Designing an antibody Fv against stage III sporulation protein D

The target is stage III sporulation protein D from Eubacteriales, or possibly one domain of it. Its sequence is: MNDYIEARVKEVAQYIIDTDATVREAAKKFGVGRNTIYLDITERLKEINPLMQAEISLILKSHKSEMHIRGGISTKSKFKGGQSL

The site is mostly helical and mixes acidic side chains with hydrophobic patches. Every structure and outcome described here is a computational prediction, not a measurement.

The binder is an antibody Fv with this starting sequence: VH: EVQLLESGGGVVQPGGSLRLSCAASGFTDKFYPMNWVRQAPGRGLEWVSAISWSSIIIYYADSVKGRFTISRDNSKNTLYLQMNSLRAEDTAVYYCAKNLKAYILLLGELEDAYWGQGTLVTVSS VL: DIVMTQSPLSLPVTPGEPASISCRSSQSLLSRRGITYLDWYLQKPGQSPQLLIYLVSYRFSGVPDRFSGSGSGTDFTLKISRVEAEDVGVYYCMQSLKYPITFGQGTRLEIK

Predicted starting complex, target first:
């Protein structure tokens, strides 16, 4: 994996962890396609840092869970969504 | 030998501008975030700004937003802080700091926090 | 913004005696990954800050074992089991869970 791609993968992952960003939001932030972000935070991140990739997977699952919960009231679930996935 | 060396401080009138530099050398890792942290004389530490290696992720303290601009030139291993519309309350020693935010221990990339020695900015009439 | 509050702000200590510094955050520093983002710094007279303790309780490389950190959630403590003359300076707690990164006001430790 080339050094620039590795740096981008790490920055994208950290941005998602820090901000709870969606794939779409990260794609906009980094000026790349959603497929690039998805590849970065799945296959590429797993090669670099499997523990960080596992955390990202929980965050992505939380976004699906938050969409379901946002159909009701979700303030406390929002703070626990990443932990429950 | 690792080193962070700030420069560009000085005395300036309110409303004036200064550009601070921080030269990094001797680090074996390449892709680290950088920060500016300031300390007014006899006061505590105040975080000012952070920039990712790619410069895509940038944050500012509310007290400096719109007046200060952080940037970096990775080909020169140099961090910058452009300070415009300076105020008396901006008077401080300005430190650059590598990897200020801690990360998890299991990554194998424990990020060492390194600080420069600081450069003094005095804003007075 | 997460407000960090230290006590005491001034701490005179007799050499050889213990010291304890408290830090409280305005919100929990526990991340969703189960990591608590609380660090302790020492600024010795005339020097830049240096890291002592990271992630609540881990001593940074070269820090003597007389320094220890503890706490959880919003309440944290730095302890020095036996203060030495070289320990004088200002101690800061720092949170890095959320931007803006914020520091406590500082605790000035002095030998009396």
């Amino acid at each position: 994996m080339n050094d620039y791609i590795e740096a981008r993968v790490k920055e994208v992952a950290q941005y998602i962890i820090d901000t709870d960003a969606t794939v779409r939001e990260a794609a906009k932030k980094f000026g790349v396609g959603r497929n690039t972000i998805y590849l970065d935070i799945t296959e590429r991140l797993k090669e670099i840092n499997p523990l960080m990739q596992a955390e990202i997977s929980l965050i992505l699952k939380s976004h699906k869970s938050e969409m379901h919960i946002r159909g009701g009231i979700s303030t406390k679930s929002k703070f626990k969504g990443g932990q429950s996935l | 030998e690792v080193q962070l060396l700030e420069s560009g401080g000085g005395v300036v009138q309110p409303g004036g501008s200064l550009r601070l530099s921080c030269a990094a050398s001797g680090f074996t890792d390449k892709f680290y975030p950088m920060n500016w942290v300031r300390q007014a004389p006899g006061r505590g530490l105040e975080w000012v700004s952070a920039i990712s290696w790619s410069s895509i992720i940038i944050y500012y303290a509310d007290s400096v937003k719109g007046r200060f601009t952080i940037s970096r030139d990775n080909s020169k291993n140099t961090l910058y802080l452009q300070m415009n519309s300076l105020r008396a309350e901006d008077t401080a020693v300005y430190y650059c700091a590598k990897n200020l935010k801690a990360y998890i221990l299991l990554l194998g990339e424990l990020e060492d926090a390194y600080w420069g020695q600081g450069t003094l900015v005095t804003v007075s009439s | 913004d997460i407000v960090m509050t230290q006590s005491p702000l001034s701490l005179p200590v007799t050499p050889g005696e213990p010291a304890s510094i408290s830090c409280r955050s305005s919100q929990s520093l526990l991340s969703r990954r189960g990591i608590t983002y609380l660090d302790w710094y020492l600024q010795k007279p005339g020097q830049s800050p240096q890291l002592l303790i990271y992630l609540v309780s881990y001593r940074f490389s070269g820090v003597p074992d007389r320094f220890s950190g503890s706490g959880s959630g919003t309440d944290f403590t730095l302890k020095i089991s036996r203060v030495e003359a070289e320990d004088v300076g200002v101690y800061y707690c720092m949170q890095s869970l959320k931007y803006p990164i914020t520091f406590g006001q500082g605790t000035r430790l002095e030998i009396k």

Binder residues carry H: for the heavy chain or L: for the light chain, and target residues have no prefix. Numbering is sequential along each chain.

At the start, H:Ser52, H:Ser54 and the backbone of H:Trp53, all in CDR-H2, hydrogen bond to Glu11. The tryptophan rests against Tyr4 and Ala7, while H:Ile56 and H:Ile57 cover Lys29 and Phe30. Salt bridges join H:Lys30 to Asp3, H:Lys101 to Asp18 and L:Arg32 to Asp20. Each step mutates the working design, the best so far, and is compared with it.

Q: Step 1 makes H:S54P + L:R33E. How does the design fare?

A: It comes out far behind in the prediction. H:Ser54 had bonded to Glu11 through both backbone and side chain, and L:Arg33 had lain against Glu55. The mutant cannot be placed reliably, so its contacts are unknown. Proline has neither a hydroxyl nor a backbone NH to donate, and glutamate may repel Glu55, so either mutation could be responsible.

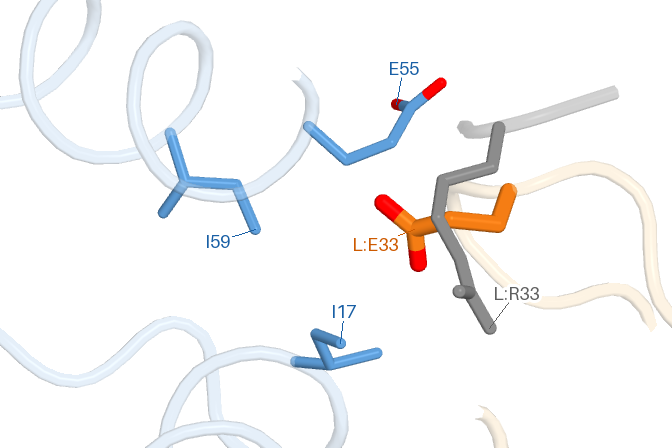
L:R33E is shown with Ile17, Glu55 and Ile59, the old side chain in gray, the new one in orange and target residues in blue. Here and below, any dashes link polar atoms that lie close in one sampled model; the text follows the consensus of the predictions, so the two can differ.

Q: What does H:I56W + L:Y99H do in step 2?

A: The pair is predicted to be very harmful. The pose shifts, and H:Trp56 touches only Phe30, where isoleucine also reached Lys29. In CDR-L3, L:His99 grazes Asp18 just as tyrosine did. The bulky indole may fit its patch poorly, though it is not tested alone.

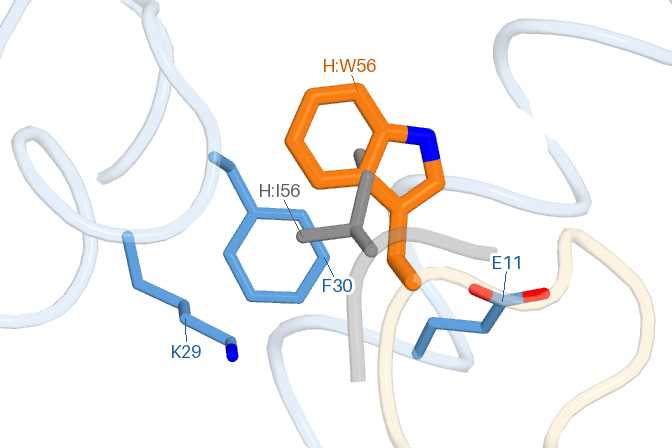
H:I56W is shown with Glu11, Lys29 and Phe30.

Q: Step 3 makes L:R33N alone. What follows?

A: This is a predicted gain, and it becomes the working design. Asparagine in CDR-L1 keeps arginine's contact with Glu55 and adds a hydrogen bond to it. The pose shifts, and H:Lys30 loses its salt bridge to Asp3. Arginine had formed no salt bridge here, so a shorter, neutral side chain plausibly fits better at little cost.

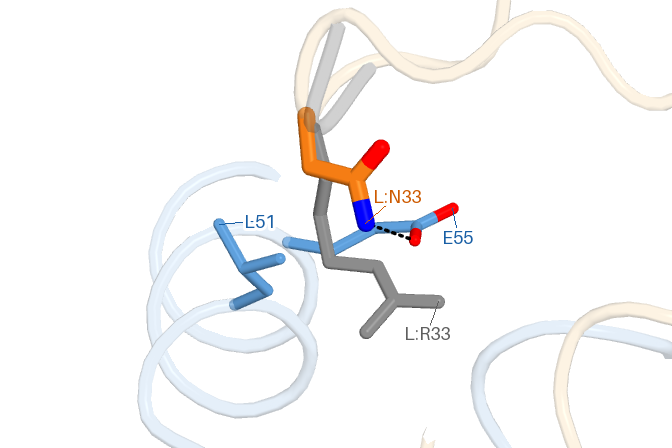
L:R33N appears beside Leu51 and Glu55, with the old binder laid onto the new pose.

Q: How does H:S54R + H:Y59W + H:Y103F compare in step 4?

A: It brings a large predicted loss. H:Arg54 keeps the backbone bond to Glu11, replaces the hydroxyl's bond with a salt bridge and reaches Ala7 and Arg8. H:Trp59 settles against Thr19, which tyrosine only brushed. H:Phe103 adds Ile17 but lacks the hydroxyl that bonded to Glu55. As the pose shifts, H:Trp53 leaves Tyr4 and Ala7, and H:Ile57 leaves Lys29. The new contacts apparently do not repay the displaced ones.

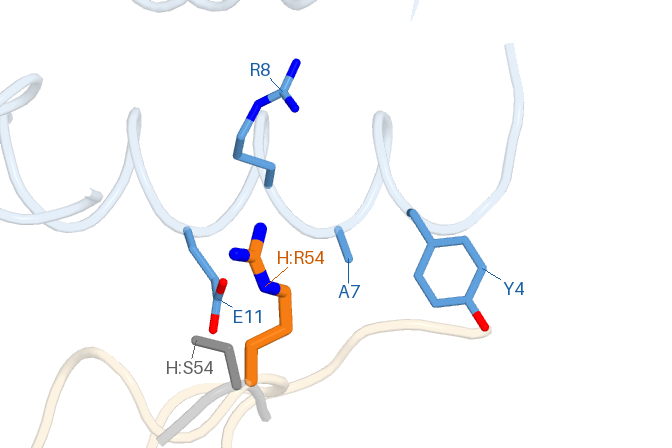
H:S54R is shown with Tyr4, Ala7, Arg8 and Glu11.

Q: Step 5 makes H:W53R. What is the result?

A: The mutant falls far behind in the prediction. Arginine keeps the backbone bond to Glu11 but loses tryptophan's contacts with Tyr4 and Ala7, and the pose moves. Despite the acidic residues nearby, this part of the helix seems to suit a broad ring better than a flexible positive charge.

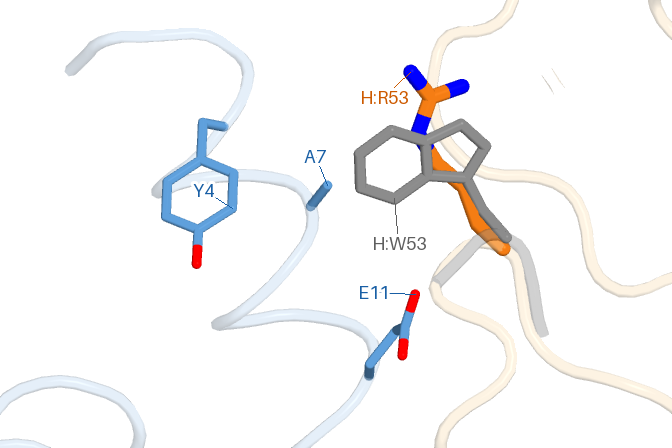
H:W53R is shown with Tyr4, Ala7 and Glu11.

Q: What happens with H:I56M + H:I57Q + L:Y99N in step 6?

A: The predicted loss is large. Both heavy-chain positions keep Phe30 but leave Lys29. H:Met56 reaches Tyr4 and Arg8, and H:Gln57 exchanges Tyr15 for Leu85. In the shifted pose, L:Asn99 leaves Asp18 and bonds to the backbone of Gly82 and Gln83 in the target's tail, while L:Asn33 loses Glu55. A possibly mobile tail may be a poor substitute for the helical surface.

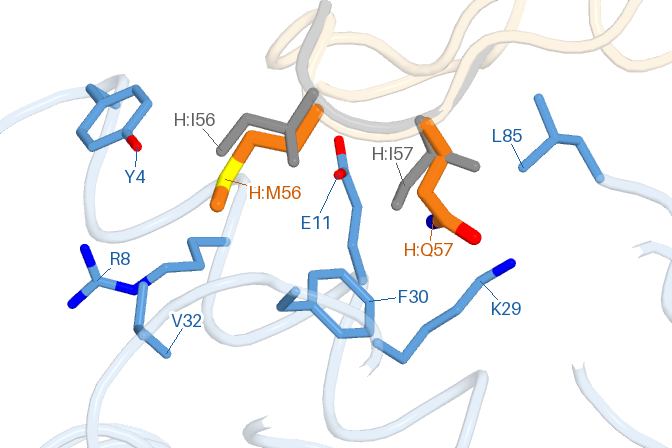
H:I56M + H:I57Q appear with Tyr4, Arg8, Lys29, Phe30 and Leu85, with the old binder laid onto the new pose.

Q: Step 7 makes H:K30S + H:P33A + L:S31N. How does it fare?

A: The set is predicted to be helpful and is carried forward. L:Asn31 hydrogen bonds to Glu55, which serine only skimmed. Neither CDR-H1 position holds a steady contact before or after, but the pose shifts so that H:Trp53 also lies against Arg8 and Glu11, and H:Leu105 meets Asn49. The amide's longer reach may help, as may a loop freed of proline, but their shares cannot be separated.

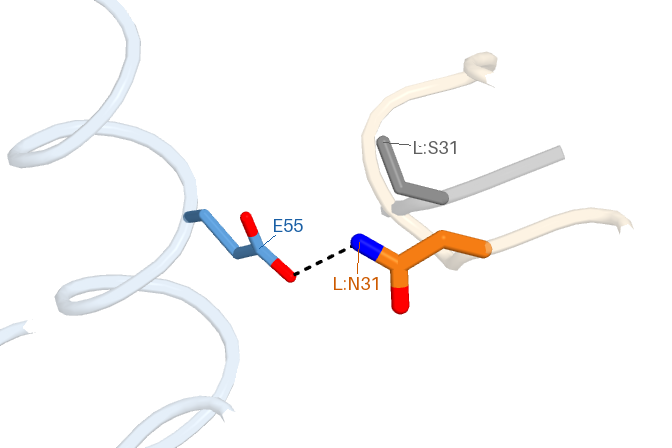
L:S31N is shown with Glu55.

Q: What does H:A113D + L:Y37K do in step 8?

A: It comes out ahead in the prediction and joins the working design. Neither position, in CDR-H3 and CDR-L1 respectively, steadily touches the target in either form. Elsewhere, H:Tyr103 moves from Gln14 onto Ile17 and Leu51 and bonds to Glu55. H:Glu109 loses a salt bridge to Lys10, and L:Asn33 loses its bond to Glu55. The benefit is presumably indirect, perhaps through loop positioning.

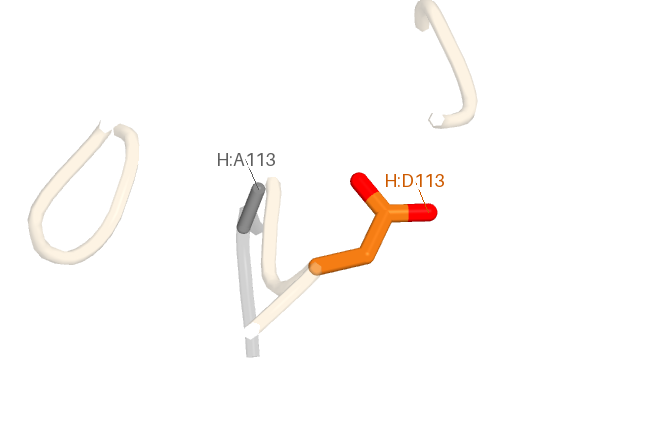
H:A113D is shown, with no target residue close enough to draw.

Q: Step 9 makes L:I101Y. What follows?

A: A predicted loss follows. Neither isoleucine nor tyrosine at this CDR-L3 position has a lasting target contact. H:Ile57 gains Glu11, but H:Tyr103 leaves Ile17 and L:Asn31 sits less closely against Glu55. The larger ring may disturb neighboring loops, although no direct contact explains the result.

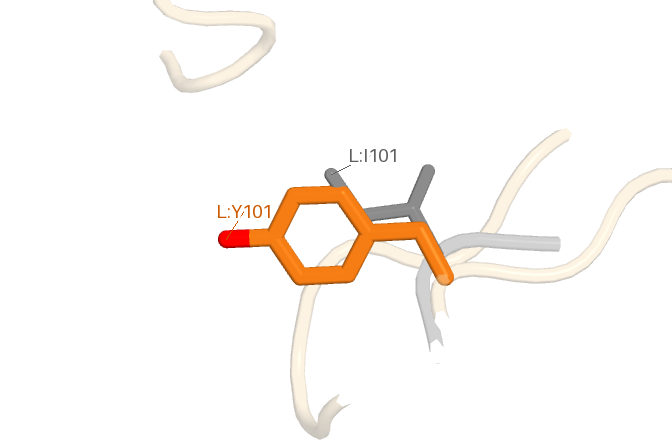
L:I101Y is shown, with no target residue close enough to draw.

Q: How does H:S52R + H:I57W compare in step 10?

A: The prediction puts it far behind. The binder adopts a different pose, with H:Arg52 forming a salt bridge to Glu55 in place of serine's bond to Glu11. H:Trp57 abandons Tyr15, Lys29 and Phe30 for a surface including Gln14, Ile17 and Met52. Together, these larger side chains probably cannot fit where CDR-H2 sat.

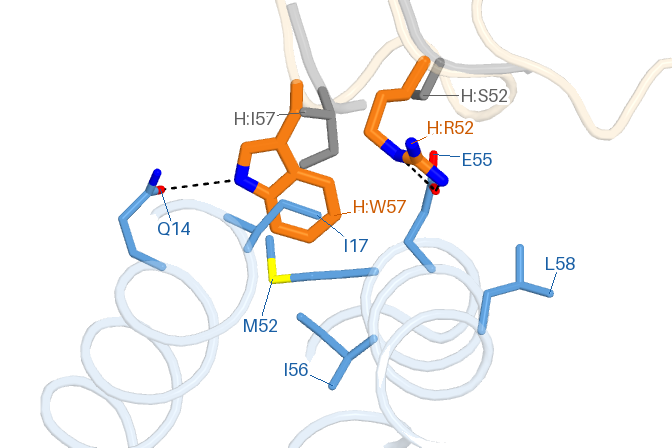
H:S52R + H:I57W appear with Gln14, Ile17, Met52 and Glu55, with the old binder laid onto the new pose.

Q: Step 11 makes H:Y59L + H:K101Y + H:I104F. What is the result?

A: The combination is predicted to be very harmful. H:Tyr101 only brushes Gln14, where lysine had paired with Asp18. H:Leu59 loses tyrosine's faint contacts, and H:Phe104 lies against Lys10, Gln14 and Met52 instead of skimming Asn49 and Leu51. L:Arg32 also loses its bond to the Ile17 backbone and its salt bridge to Glu55. The broken charge pairs are a likely cost, though no mutation is isolated.

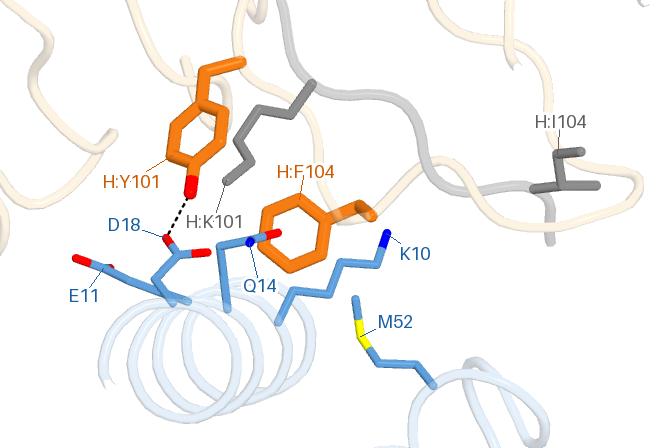
H:K101Y + H:I104F appear with Lys10, Glu11, Gln14, Asp18 and Met52, with the old binder laid onto the new pose.

Q: What happens with H:W53I in step 12?

A: There is a large predicted loss. Tryptophan had spanned Tyr4, Ala7, Arg8 and Glu11, bonding to Glu11 and the Ala7 backbone, whereas isoleucine scarcely reaches Glu11. The pose shifts, H:Phe31 leaves Tyr4, and H:Tyr103 loses Leu51 and Glu55. Hydrophobicity alone appears insufficient without the indole's breadth and its NH donor.

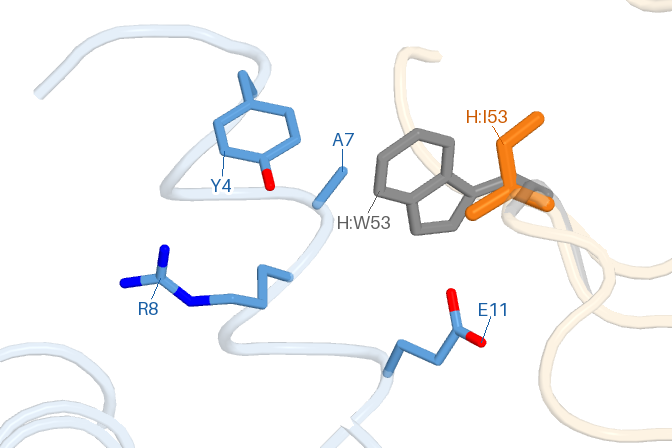
H:W53I is shown with Tyr4, Ala7, Arg8 and Glu11.

Q: Step 13 makes H:S54N + H:L105N. How does it fare?

A: It lands far behind in the prediction. H:Asn54 still bonds to Glu11, but H:Asn105 only grazes Asn49, where leucine had rested firmly. H:Trp53 loses Arg8, and H:Tyr103 loses Ile17 and Leu51, although H:Leu106 gains Pro50. Extra bulk in CDR-H2 or lost hydrophobic surface in CDR-H3 could be unsettling these aromatic neighbors.

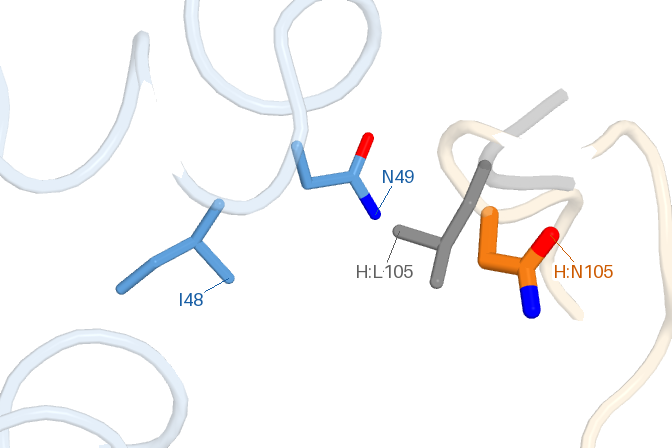
H:L105N is shown with Ile48 and Asn49.

Q: What does H:F31Y + H:S52I do in step 14?

A: The pair is predicted to be strongly harmful. H:Tyr31 keeps Asp3 and Ala7 but loses Tyr4. H:Ile52 still touches Glu11 but cannot replace serine's hydrogen bond. H:Trp53 also leaves Arg8, and L:Arg32 loses its polar links to Ile17 and Glu55. Covering a carboxylate with a nonpolar group is probably costly, though the tyrosine may contribute.

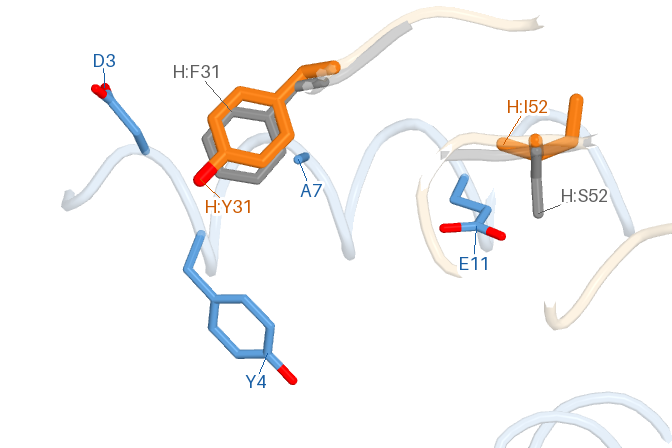
H:F31Y + H:S52I are shown with Asp3, Tyr4, Ala7 and Glu11.

Q: Step 15 makes L:N33M + L:V56A. What follows?

A: The outcome is a predicted gain, and both mutations are kept. L:Asn33 had touched Glu55 and bonded to the Leu51 backbone. Methionine gives up that bond and lies across Leu51, Ala54 and Glu55, suggesting that a flexible nonpolar chain suits this helical surface. The CDR-L2 position has no steady contact as valine or alanine, but it could matter indirectly.

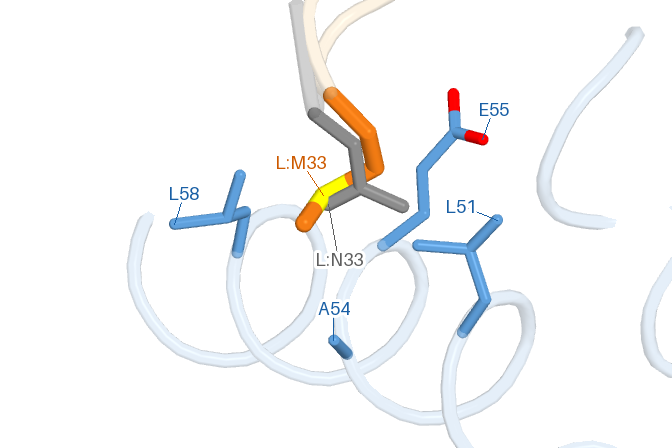
L:N33M is shown with Leu51, Ala54, Glu55 and Leu58.

Q: How does H:W53H compare in step 16?

A: It comes out behind in the prediction. Histidine makes only a backbone bond to Glu11 and loses tryptophan's coverage of Tyr4, Ala7 and Arg8. H:Phe31 leaves Tyr4, L:Asn31 loses its bond to Glu55, and L:Met33 leaves Leu51. The ring is aromatic but seems too small to span the patch.

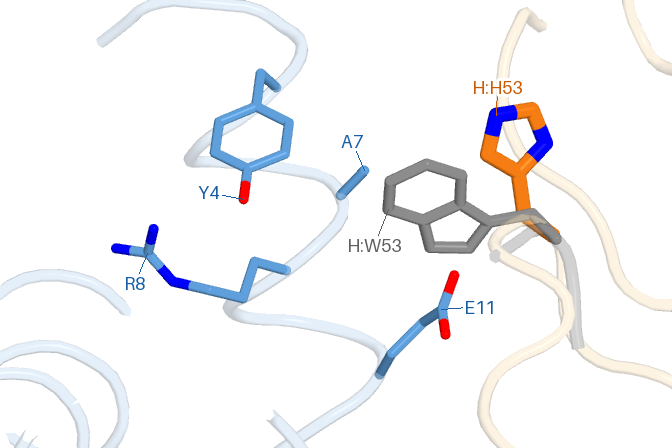
H:W53H is shown with Tyr4, Ala7, Arg8 and Glu11.

Q: Step 17 makes H:S54T + H:L106F + L:Y99R. What is the result?

A: The set is predicted to be harmful. H:Thr54 preserves the hydrogen bond to Glu11 and presses closer to it, while H:Phe106 loses leucine's contact with Pro50. L:Arg99, like tyrosine, only grazes Asp18 and forms no salt bridge. Losing Pro50 may matter, but the contacts do not settle the cause.

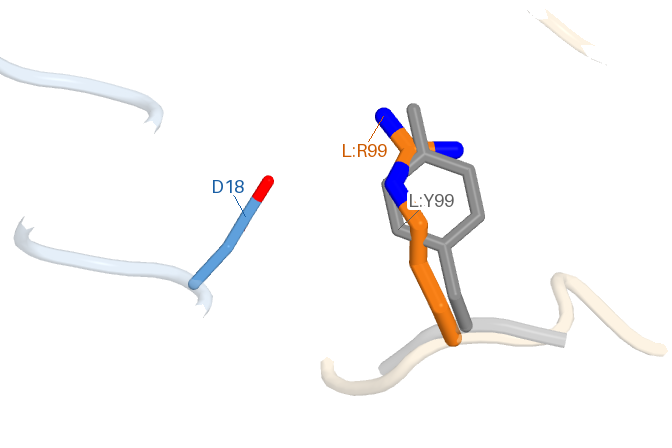
L:Y99R is shown with Asp18.

The best design overall comes from step 15 and is far ahead of the start in the prediction, with a confidently modelled interface. Relative to the start, it carries H:K30S + H:P33A + H:A113D + L:S31N + L:R33M + L:Y37K + L:V56A. Its sequence is: VH: EVQLLESGGGVVQPGGSLRLSCAASGFTDSFYAMNWVRQAPGRGLEWVSAISWSSIIIYYADSVKGRFTISRDNSKNTLYLQMNSLRAEDTAVYYCAKNLKAYILLLGELEDDYWGQGTLVTVSS VL: DIVMTQSPLSLPVTPGEPASISCRSSQSLLNRMGITKLDWYLQKPGQSPQLLIYLASYRFSGVPDRFSGSGSGTDFTLKISRVEAEDVGVYYCMQSLKYPITFGQGTRLEIK

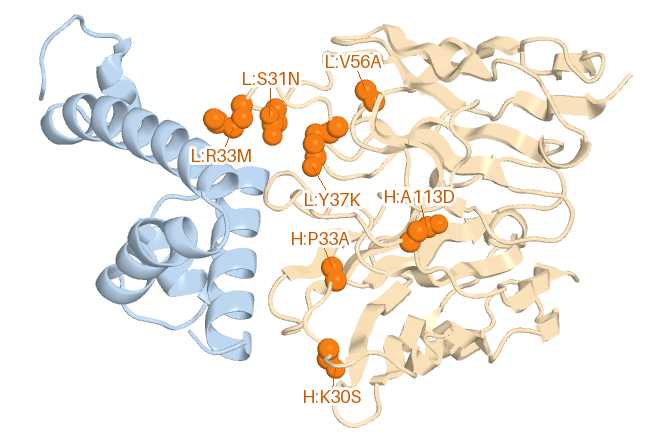
The final complex shows the target in pale blue and the binder in pale orange, with side chains that differ from the start as orange spheres.

Against this target, the predictions favor tryptophan at H:53 lying across Tyr4, Ala7, Arg8 and Glu11. This is the clearest lesson, since arginine, isoleucine and histidine each fall behind as single mutations. Around it, the favored design has small hydroxyl donors to Glu11 at H:52 and H:54, phenylalanine at H:31, and compact hydrophobic side chains at H:56 and H:57 over Lys29 and Phe30. These preferences are less certain because they come from combined mutations.

Across the rest of the site, the predictions favor a positive charge at H:101 for Asp18, tyrosine at H:103 against Ile17, Leu51 and Met52, and leucine at H:106 by Pro50. Glu55 takes polar partners in H:Tyr103, L:Asn31 and L:Arg32, while L:33 does best uncharged, with methionine in the top design. The predictions argue against enlarging the serines beside Glu11, adding bulk at L:101, or gaining a new salt bridge at the price of moving CDR-H2 off its patch.